The target was the minor capsid protein from Alphaproteobacteria, possibly a single domain of it: MPMLNAVKRRLVEHLSTLVNELHIGSDGSIATSEDGGARTLARVVPRVQIIDDTSILVEGSFNASYVFASPVQEVYIQYKDASTGEFIPVYRADIHSFIKNAENEVRFSFILEVS

The starting binder was a nanobody (VHH), with each chain numbered sequentially as shown: QVQLQESGGGLVQPGGSLTLSCAASGYLDSDTAIGWFRQAPGKENEGVAAIGVGSGRITYADSVKGRFTISRDNAKDTVYLRMNSLKPEDTAIYYCASKVTYREPYIEIYYWGQGTQVTVSS

Predicted structure:
């Protein structure tokens, strides 16, 4: 049974309140959930915007002040569970590797869809 | 990884002309755009002109349209900004910049050169 758009909109509104961390990491291999996985280089609070009844846009930016010796090789979005303090993964991707330094700025954009 | 080197800045009288060059090195794919930004004293960074590497699409800021011309030499990976009819308000540090775009996930990486000074004064 397909959900009506009014219900999907309410779910999208809830999802938009849950997404609260965007991370970049240096481990290009597919990581397990342990320390051998994503090695976090930095994290930001993403900008989240509802774009229609079924979708949110999640954006994170890293300006010239973010400088790392290791290449950026993955990105992921998390939700911090207020009751436990634990992070719950929402989205993760390996990305085209690049060196983040003072001579570049990067923006990540994700569309998360309730279907 | 993209590296950018500007040249061609200097001092010029109002009404004069200058041509800036930007030599780009590193990987440049068809989704790459190369262009110019400028920052005048006390003002925020302003986009001036850009050209798409694959598409050839050109954009200009309204303030320079008709006076400035951007072009690209594909064989040399060099982008030029020919600036005619220069005005004192064109005085700024001009930065070559590159936007590299990846998809899935969508990523925009902006690379910057070190800048070249253009001064227009009588």
């Amino acid at each position: 049974m397909p959900m009506l758009n009014a219900v999907k909109r309410r779910l999208v509104e809830h999802l938009s309140t849950l997404v609260n961390e965007l991370h970049i990491g240096s481990d290009g291999s597919i990581a397990t959930s342990e320390d051998g996985g994503a090695r976090t280089l930095a994290r930001v609070v993403p900008r989240v915007q509802i774009i229609d009844d079924t979708s949110i846009l999640v954006e994170g930016s890293f300006n010239a002040s973010y400088v790392f010796a290791s290449p950026v090789q993955e990105v992921y979005i998390q939700y911090k569970d207020a009751s436990t303090g634990e992070f719950i993964p929402v989205y993760r991707a390996d990305i085209h590797s690049f060196i983040k330094n003072a001579e570049n700025e990067v923006r990540f954009s994700f569309i998360l869809e309730v279907s | 990884q993209v590296q950018l080197q500007e040249s061609g800045g200097g001092l010029v009288q109002p009404g004069g002309s200058l041509t800036l060059s930007c030599a780009a090195s590193g990987y440049l794919d068809s989704d790459t755009a190369i262009g110019w930004f400028r920052q005048a004293p006390g003002k925020e960074n302003e986009g001036v002109a850009a050209i798409g590497v694959g598409s050839g699409r050109i954009t200009y800021a309204d303030s320079v349209k008709g006076r400035f011309t951007i072009s690209r030499d594909n064989a040399k990976d060099t982008v030029y900004l020919r600036m005619n009819s220069l005005k004192p308000e064109d005085t700024a540090i001009y930065y070559c910049a590159s936007k590299v775009t990846y998809r899935e996930p969508y990523i925009e990486i902006y690379y910057w050169g070190q800048g070249t000074q253009v001064t227009v004064s009588s």

All structures and binding outcomes here are predictions, with no laboratory measurement behind them.

The first variant carried Ile109Trp in the binder's CDR3 loop, where isoleucine had rested against target Phe98, Asn104 and Val106. It came out behind in the prediction, so the starting design remained the running best. Tryptophan kept target Phe98 and Val106 but lost Asn104, suggesting that its broad ring fitted less well.

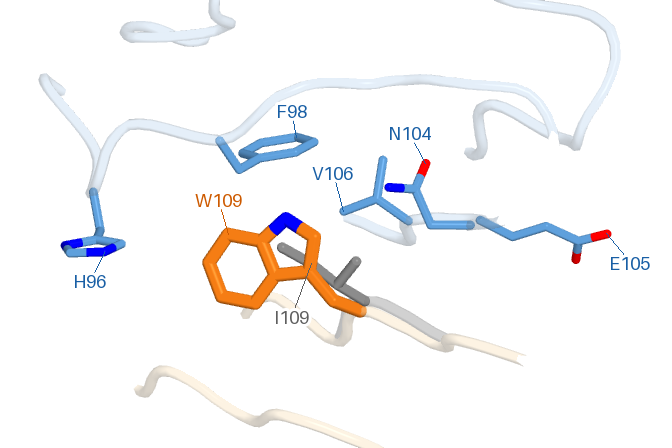
Ile109Trp, with the old side chain gray, the new one orange and target residues, including Phe98, Asn104 and Val106, blue. Throughout, dashed lines are the polar contacts of just the one model drawn; the discussion ignores those that don't recur across predictions.

Pro105Trp, Ile107Trp and Tyr110Lys came next. Pro105 had touched target Ala93, Ile95 and Phe110, Ile107 had touched target Ile95 and Phe108, and Tyr110 had shared a backbone hydrogen bond with target Glu105. This was a far poorer predicted binder. It could not be placed reliably on the target, perhaps because the tryptophans overfilled a closely packed surface.

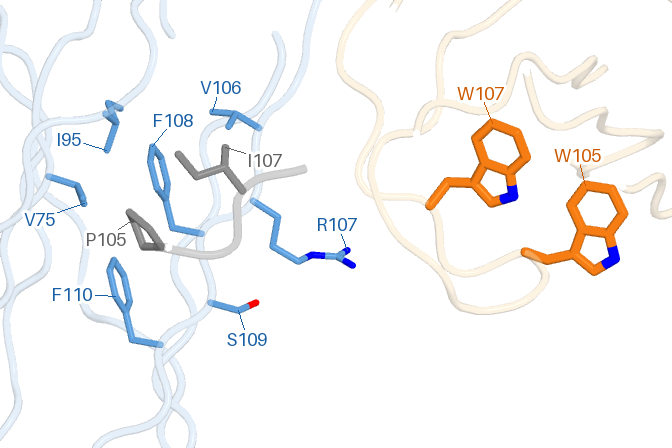
Pro105Trp and Ile107Trp, overlaid on the earlier pose near target Ile95, Phe108 and Phe110.

Ile107Leu altered only the branching of the side chain lying against target Ile95 and Phe108. Predicted binding was about unchanged, and the mutation was not kept. Leucine made the same hydrophobic contacts, although the salt bridge from binder Glu108 to target Arg107 disappeared.

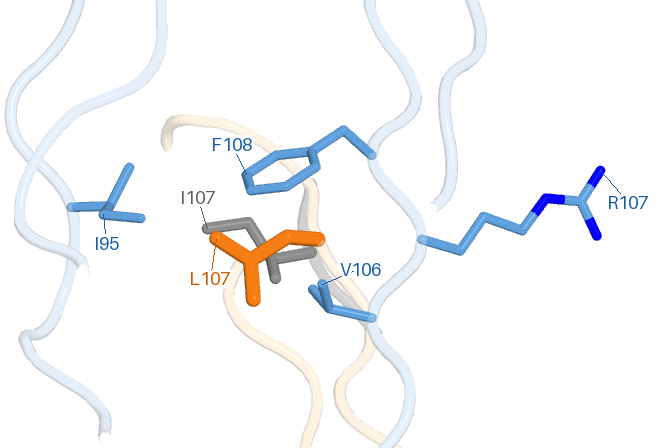
Ile107Leu beside target Ile95 and Phe108.

Pro105Gly, Glu108Asp and Tyr111Leu were combined. The proline had covered the target patch around Ile95, Glu108 had held target Arg107 by a backbone hydrogen bond and the salt bridge, and Tyr111 had leaned on target Asn104. Together they were predicted to impair binding. The binder shifted, pairing the Asp108 backbone with target Ser109. Leu111 reached target Phe98 and Asn104, but Gly105 only grazed target Ile111. Losing the proline's packing and rigidity may have contributed.

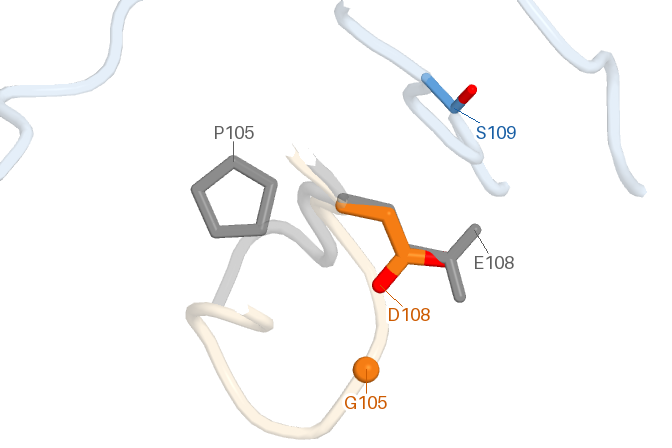
Pro105Gly and Glu108Asp near target Ser109, with the old binder overlaid on the new pose.

Ile107Pro again replaced the residue facing target Ile95 and Phe108. The variant fell far behind in the prediction and gave no dependable complex. Proline lacks an amide hydrogen and restricts the backbone, so it probably distorted the stretch of CDR3 that paired with the target's strand.

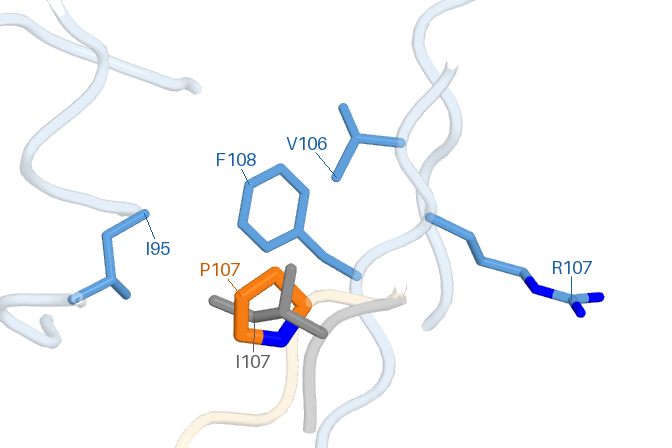
Ile107Pro with target Ile95, Val106, Arg107 and Phe108.

Tyr106Arg changed a residue that lay against target Ser109 and hydrogen-bonded to it, backbone to backbone. The prediction was about level, leaving the starting design in place. Arginine preserved those interactions, and binder Trp112 gained contact with target Glu103. A main-chain bond can plausibly be supplied by quite different residues.

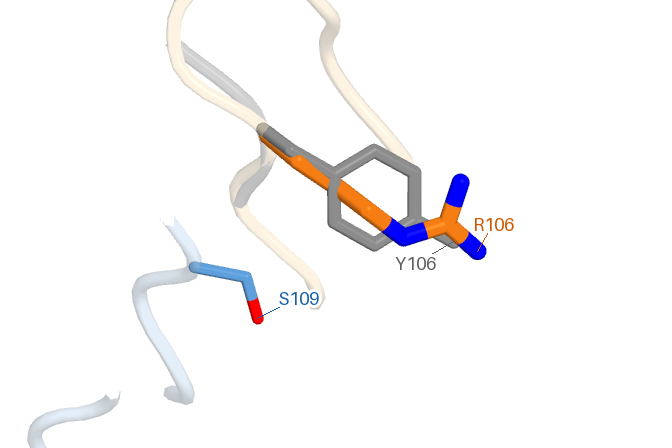
Tyr106Arg beside target Ser109.

The next variant joined Tyr106Arg and Ile107Leu with Glu108Ile. On the target, the tyrosine had paired with Ser109, the isoleucine had touched Ile95 and Phe108, and the glutamate had held Arg107. It came out ahead in the prediction and became the running best, carrying all three mutations forward.

CDR3 had slid two residues along the target strand, so that the backbones of Arg106, Ile108 and Tyr110 paired with target Ile111, Ser109 and Arg107, respectively. Leu107 met target Phe108 and Phe110, while Ile109 left target Phe98 for Ile95 and Phe108. Binder Gln1 and Val2 also engaged target Ser97. Since the first two mutations had each been neutral, Glu108Ile probably tipped the balance, alone or in concert with them. Isoleucine favors strand geometry and cannot form the salt bridge that may have stabilized the old alignment.

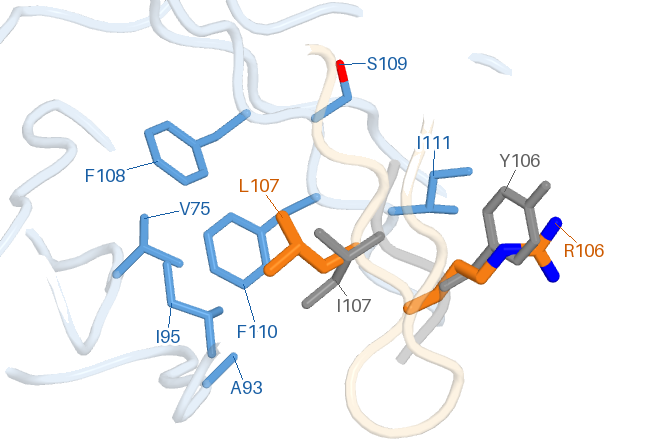
Ile107Leu and Tyr106Arg near target Phe108, Phe110 and Ile111, with the old binder overlaid on the new pose.

Tyr102Val, Leu107Arg and Tyr110Leu were made on this new background. Tyr102 had touched target Ile95 and bonded to the His96 backbone, Leu107 had faced target Phe108 and Phe110, and Tyr110 had lain along target Arg107. The mutations were predicted to impair binding severely. No trustworthy placement emerged, and a charge directed at the phenylalanines was one likely cause.

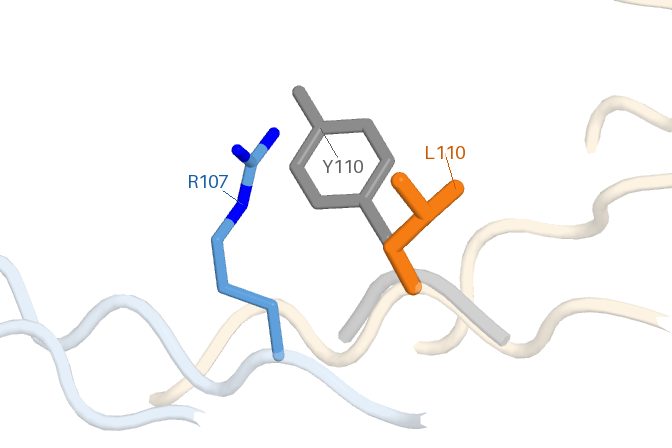
Tyr110Leu, overlaid on the earlier pose beside target Arg107.

Tyr102Asn, Pro105Ala and Tyr111Gly followed. The old residues had contacted target Ile95 and His96, Tyr91 and Phe110, and Phe98 and Val106, respectively. The result was a much poorer predicted binder. Ala105 made a backbone hydrogen bond to target Tyr91, but Asn102 merely brushed target Asp94, and Gly111 scarcely reached target Glu105 and Val106. The binder's N-terminus also released target Ser97. The smaller side chains probably left too much hydrophobic surface uncovered.

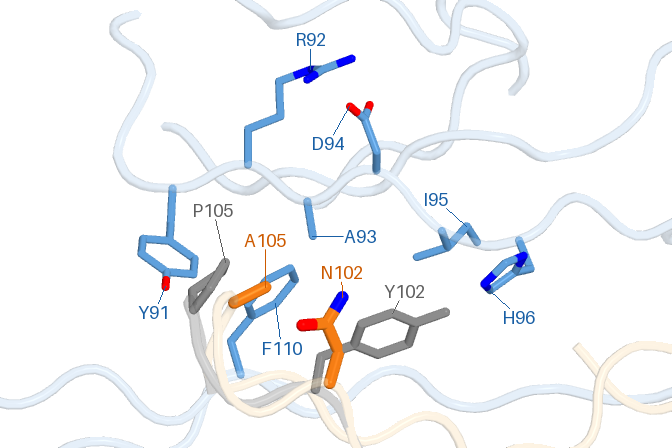
Pro105Ala and Tyr102Asn with target Tyr91, Asp94, Ile95 and Phe110.

Leu107Val, Ile108Pro and Tyr110Phe changed the leucine on target Phe108 and Phe110 and the backbone partners of target Ser109 and Arg107. This variant trailed the running best by a wide margin in the prediction, with no reliable bound arrangement. Pro108 was the likeliest culprit, since it cannot donate a backbone hydrogen bond, but it was not tested alone.

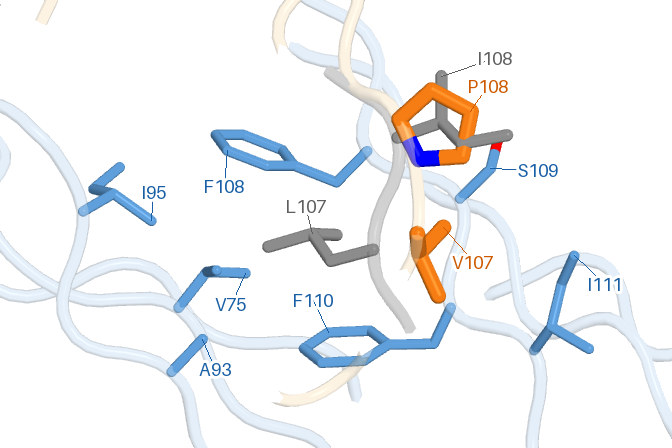
Leu107Val and Ile108Pro, overlaid on the earlier pose near target Phe108, Ser109 and Phe110.

Ile109Trp was tried again, with the isoleucine now seated on target Ile95 and Phe108. Predicted binding dropped sharply, and the complex could not be modelled with confidence. As in the earlier alignment, tryptophan seemed too bulky for the site.

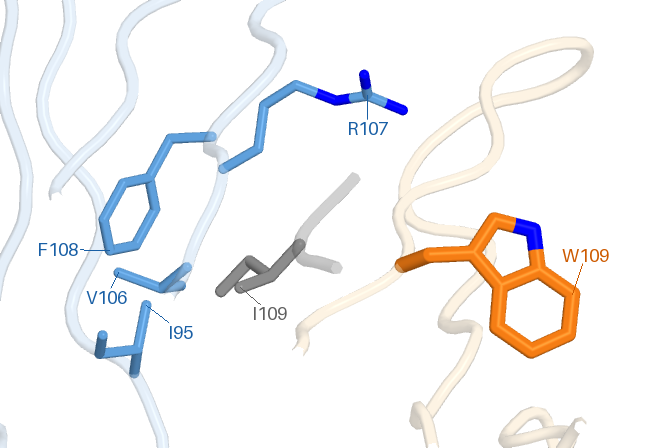
Ile109Trp, overlaid on the earlier pose near target Ile95 and Phe108.

Tyr110Trp enlarged a residue that both rested on target Arg107 and paired with its backbone. It was a comparable predicted binder and was not carried forward. Tryptophan retained those interactions, and binder Tyr102 gained a hydrogen bond to target His96, while binder Trp112 lost its packing against target Val106 and Arg107. These changes may have offset each other.

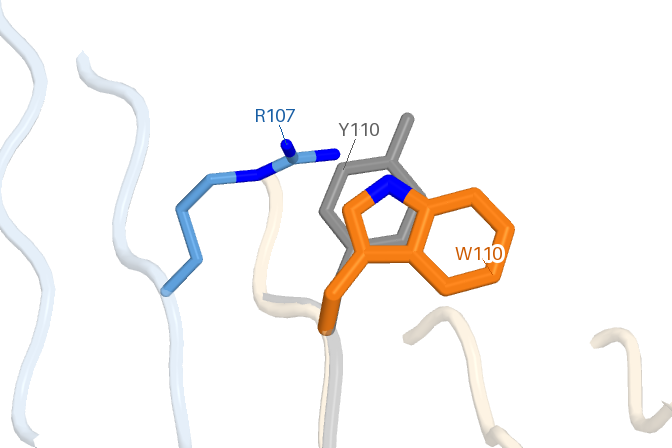
Tyr110Trp beside target Arg107.

Pro105Trp and Leu107Ser were then combined with Tyr110Trp. On the target, the proline had touched Tyr91 and Phe110, the leucine Phe108 and Phe110, and the tyrosine Arg107. The prediction put this variant far behind, without a credible binding mode. Because Tyr110Trp alone was tolerated, crowding at binder position 105 or a small polar residue at 107 was the more likely cause.

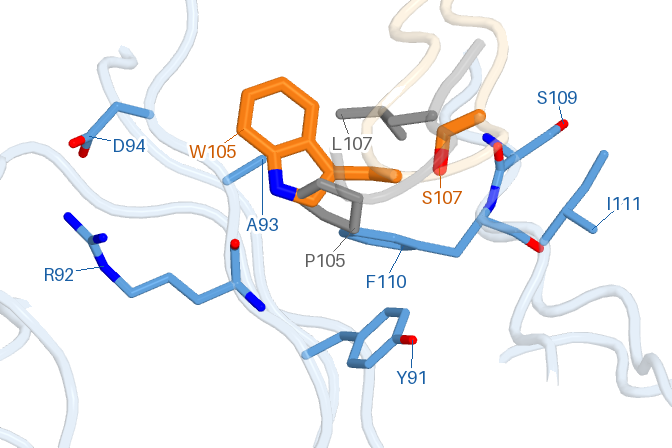
Pro105Trp and Leu107Ser, overlaid on the earlier pose near target Tyr91, Ala93 and Phe110.

Arg106Trp, Ile108Asn and Tyr110Trp replaced the backbone partners of target Ile111, Ser109 and Arg107. They were predicted to weaken binding greatly. The strand returned to its original pairing with target Ser109, Arg107 and Glu105, and Trp106 spread over target Val75, Ala93, Ile95, Phe108 and Phe110. That packing apparently did not make up for what the shift cost, including the N-terminal contacts with target Ser97 and binder Tyr102's contact with target Ile95.

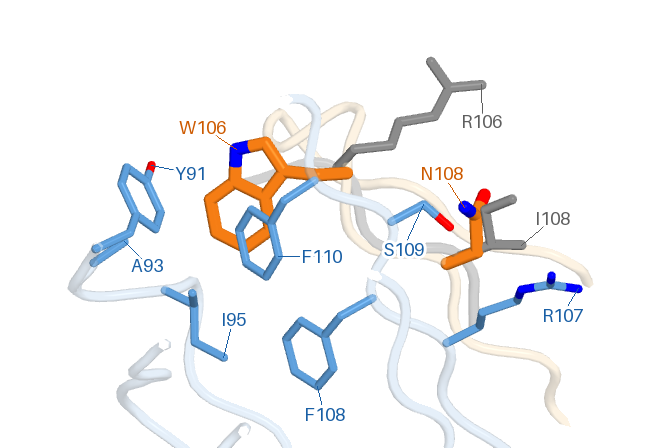
Arg106Trp and Ile108Asn near target Ile95, Arg107 and Phe110, with the old binder overlaid on the new pose.

Arg106Met, Leu107Asp and Ile109Phe altered the residue paired with target Ile111 and the aliphatic side chains covering target Ile95, Phe108 and Phe110. This was a far poorer predicted binder, and its position on the target was uncertain. Burying aspartate against aromatic rings would be costly, and binder Phe109 may have added crowding.

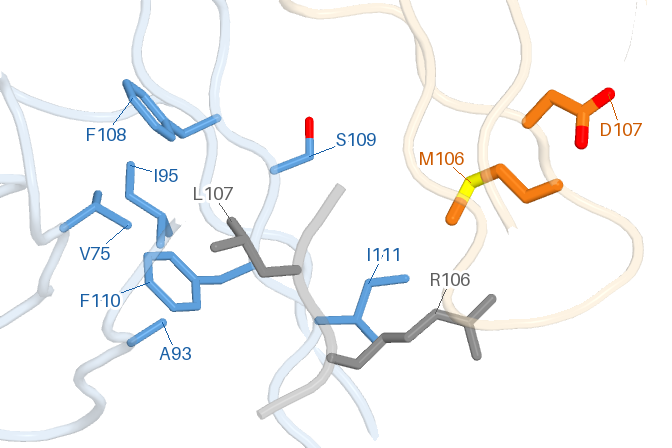
Arg106Met and Leu107Asp, overlaid on the earlier pose near target Phe108, Phe110 and Ile111.

Tyr111Asp exchanged the ring lying on target Phe98 and Val106 for a short acidic group. It came out far behind in the prediction. Aspartate only skimmed target Asn104, Glu105 and Val106, binder Trp112 lost target Val106, and the N-terminus left target Ser97. This single mutation suggested that hydrophobic bulk at position 111 also steadied the surrounding interface.

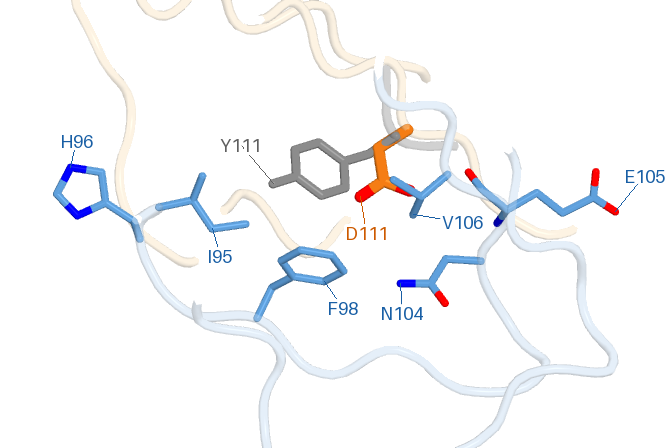
Tyr111Asp with target Phe98, Asn104, Glu105 and Val106.

Val100Thr changed a CDR3 residue that had made no persistent contact with the target. It was predicted to improve binding and was kept in the new running best. Threonine made no lasting contact either, but binder Tyr111 gained packing and a hydrogen bond with target Asn104. An indirect effect on loop shape was possible, though the contacts did not reveal how.

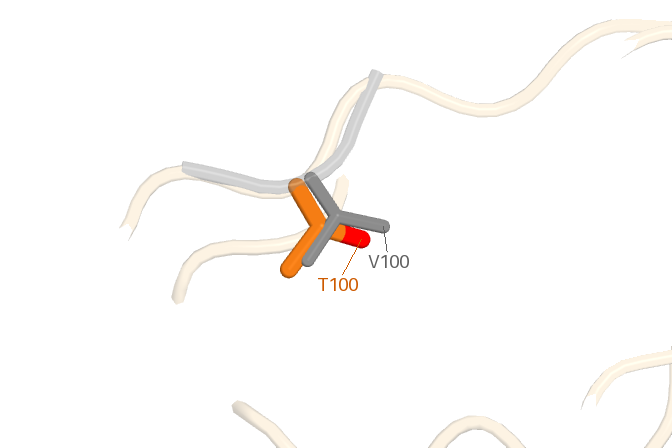
Val100Thr, with no target residue near enough to be drawn.

Pro105Arg, Arg106Thr and Leu107Arg came next. Pro105 had by now covered target Tyr91, Arg92, Ala93 and Phe110, Arg106 had paired with target Ile111, and Leu107 had sat on target Phe108 and Phe110. Predicted binding was far weaker, and no convincing complex formed. As in the earlier variant containing Leu107Arg, charge on a largely hydrophobic surface was a plausible reason.

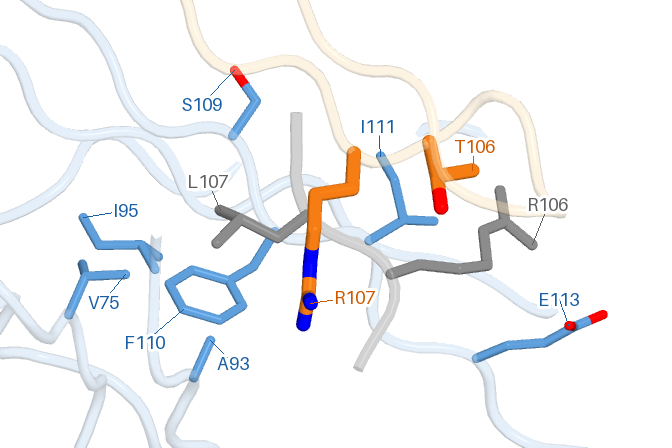
Leu107Arg and Arg106Thr, overlaid on the earlier pose near target Ile95, Phe110 and Ile111.

Ser55Asp, in CDR2, was combined with Leu107Val and Ile108Glu. The serine had lacked a stable target contact, the leucine had touched target Phe108 and Phe110, and the isoleucine had paired with target Ser109. The variant landed far behind the running best in the prediction. Asp55 still had no regular partner, and Val107 kept only target Phe108. Glu108 recovered its backbone bond and salt bridge to target Arg107 as the strand slipped back, and binder Val2 lost its bond to target Ser97. This fitted the idea that glutamate favored the original alignment, although its effect was not isolated.

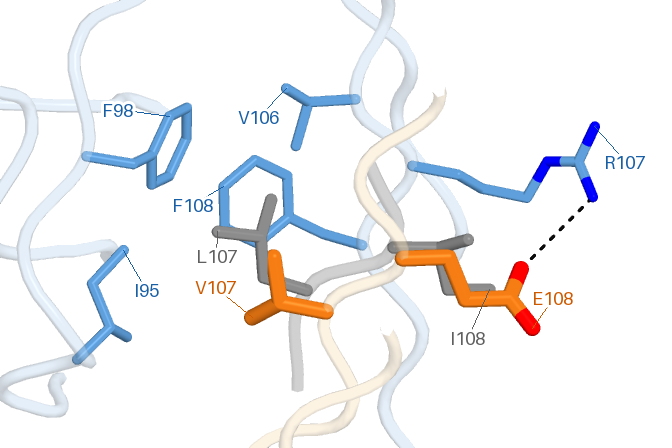
Leu107Val and Ile108Glu near target Ile95, Arg107 and Phe108, with the old binder overlaid on the new pose.

The best design overall carried Val100Thr, Tyr106Arg, Ile107Leu and Glu108Ile. It was a far better predicted binder than the starting nanobody, and its interface was modelled with confidence.

Its sequence was: QVQLQESGGGLVQPGGSLTLSCAASGYLDSDTAIGWFRQAPGKENEGVAAIGVGSGRITYADSVKGRFTISRDNAKDTVYLRMNSLKPEDTAIYYCASKTTYREPRLIIYYWGQGTQVTVSS

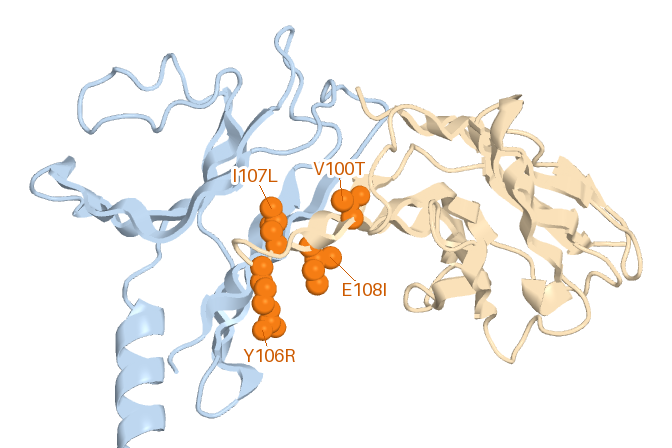
The whole final complex, with the target pale blue, the binder pale orange and the side chains that differ from the start as orange spheres.

Against this target, the predictions favored a binder strand whose residues 106, 108, 110 and 112 paired through the backbone with target Ile111, Ser109, Arg107 and Glu105. Framework residues extended the interface, with Gln114 bonding to target Ala102 and Glu103, and Val2 to target Ser97. The preferred strand had Arg106, Ile108 in place of glutamate, and either tyrosine or tryptophan at 110.

The predictions also favored hydrophobic side chains of matching size: compact Pro105 by target Tyr91 and Phe110, aliphatic Leu107 and Ile109 over target Ile95, Phe108 and Phe110, and the rings of Tyr102 on target Ile95 and Tyr111 on target Phe98 and Val106. Binder Thr100 helped without a steady contact of its own. The clearest things to avoid were proline within the paired strand, tryptophan at 109 and aspartate at 111. On the less direct evidence of combined mutations, the predictions also disfavored polar or charged residues at 107 and replacements for Tyr102 or Pro105.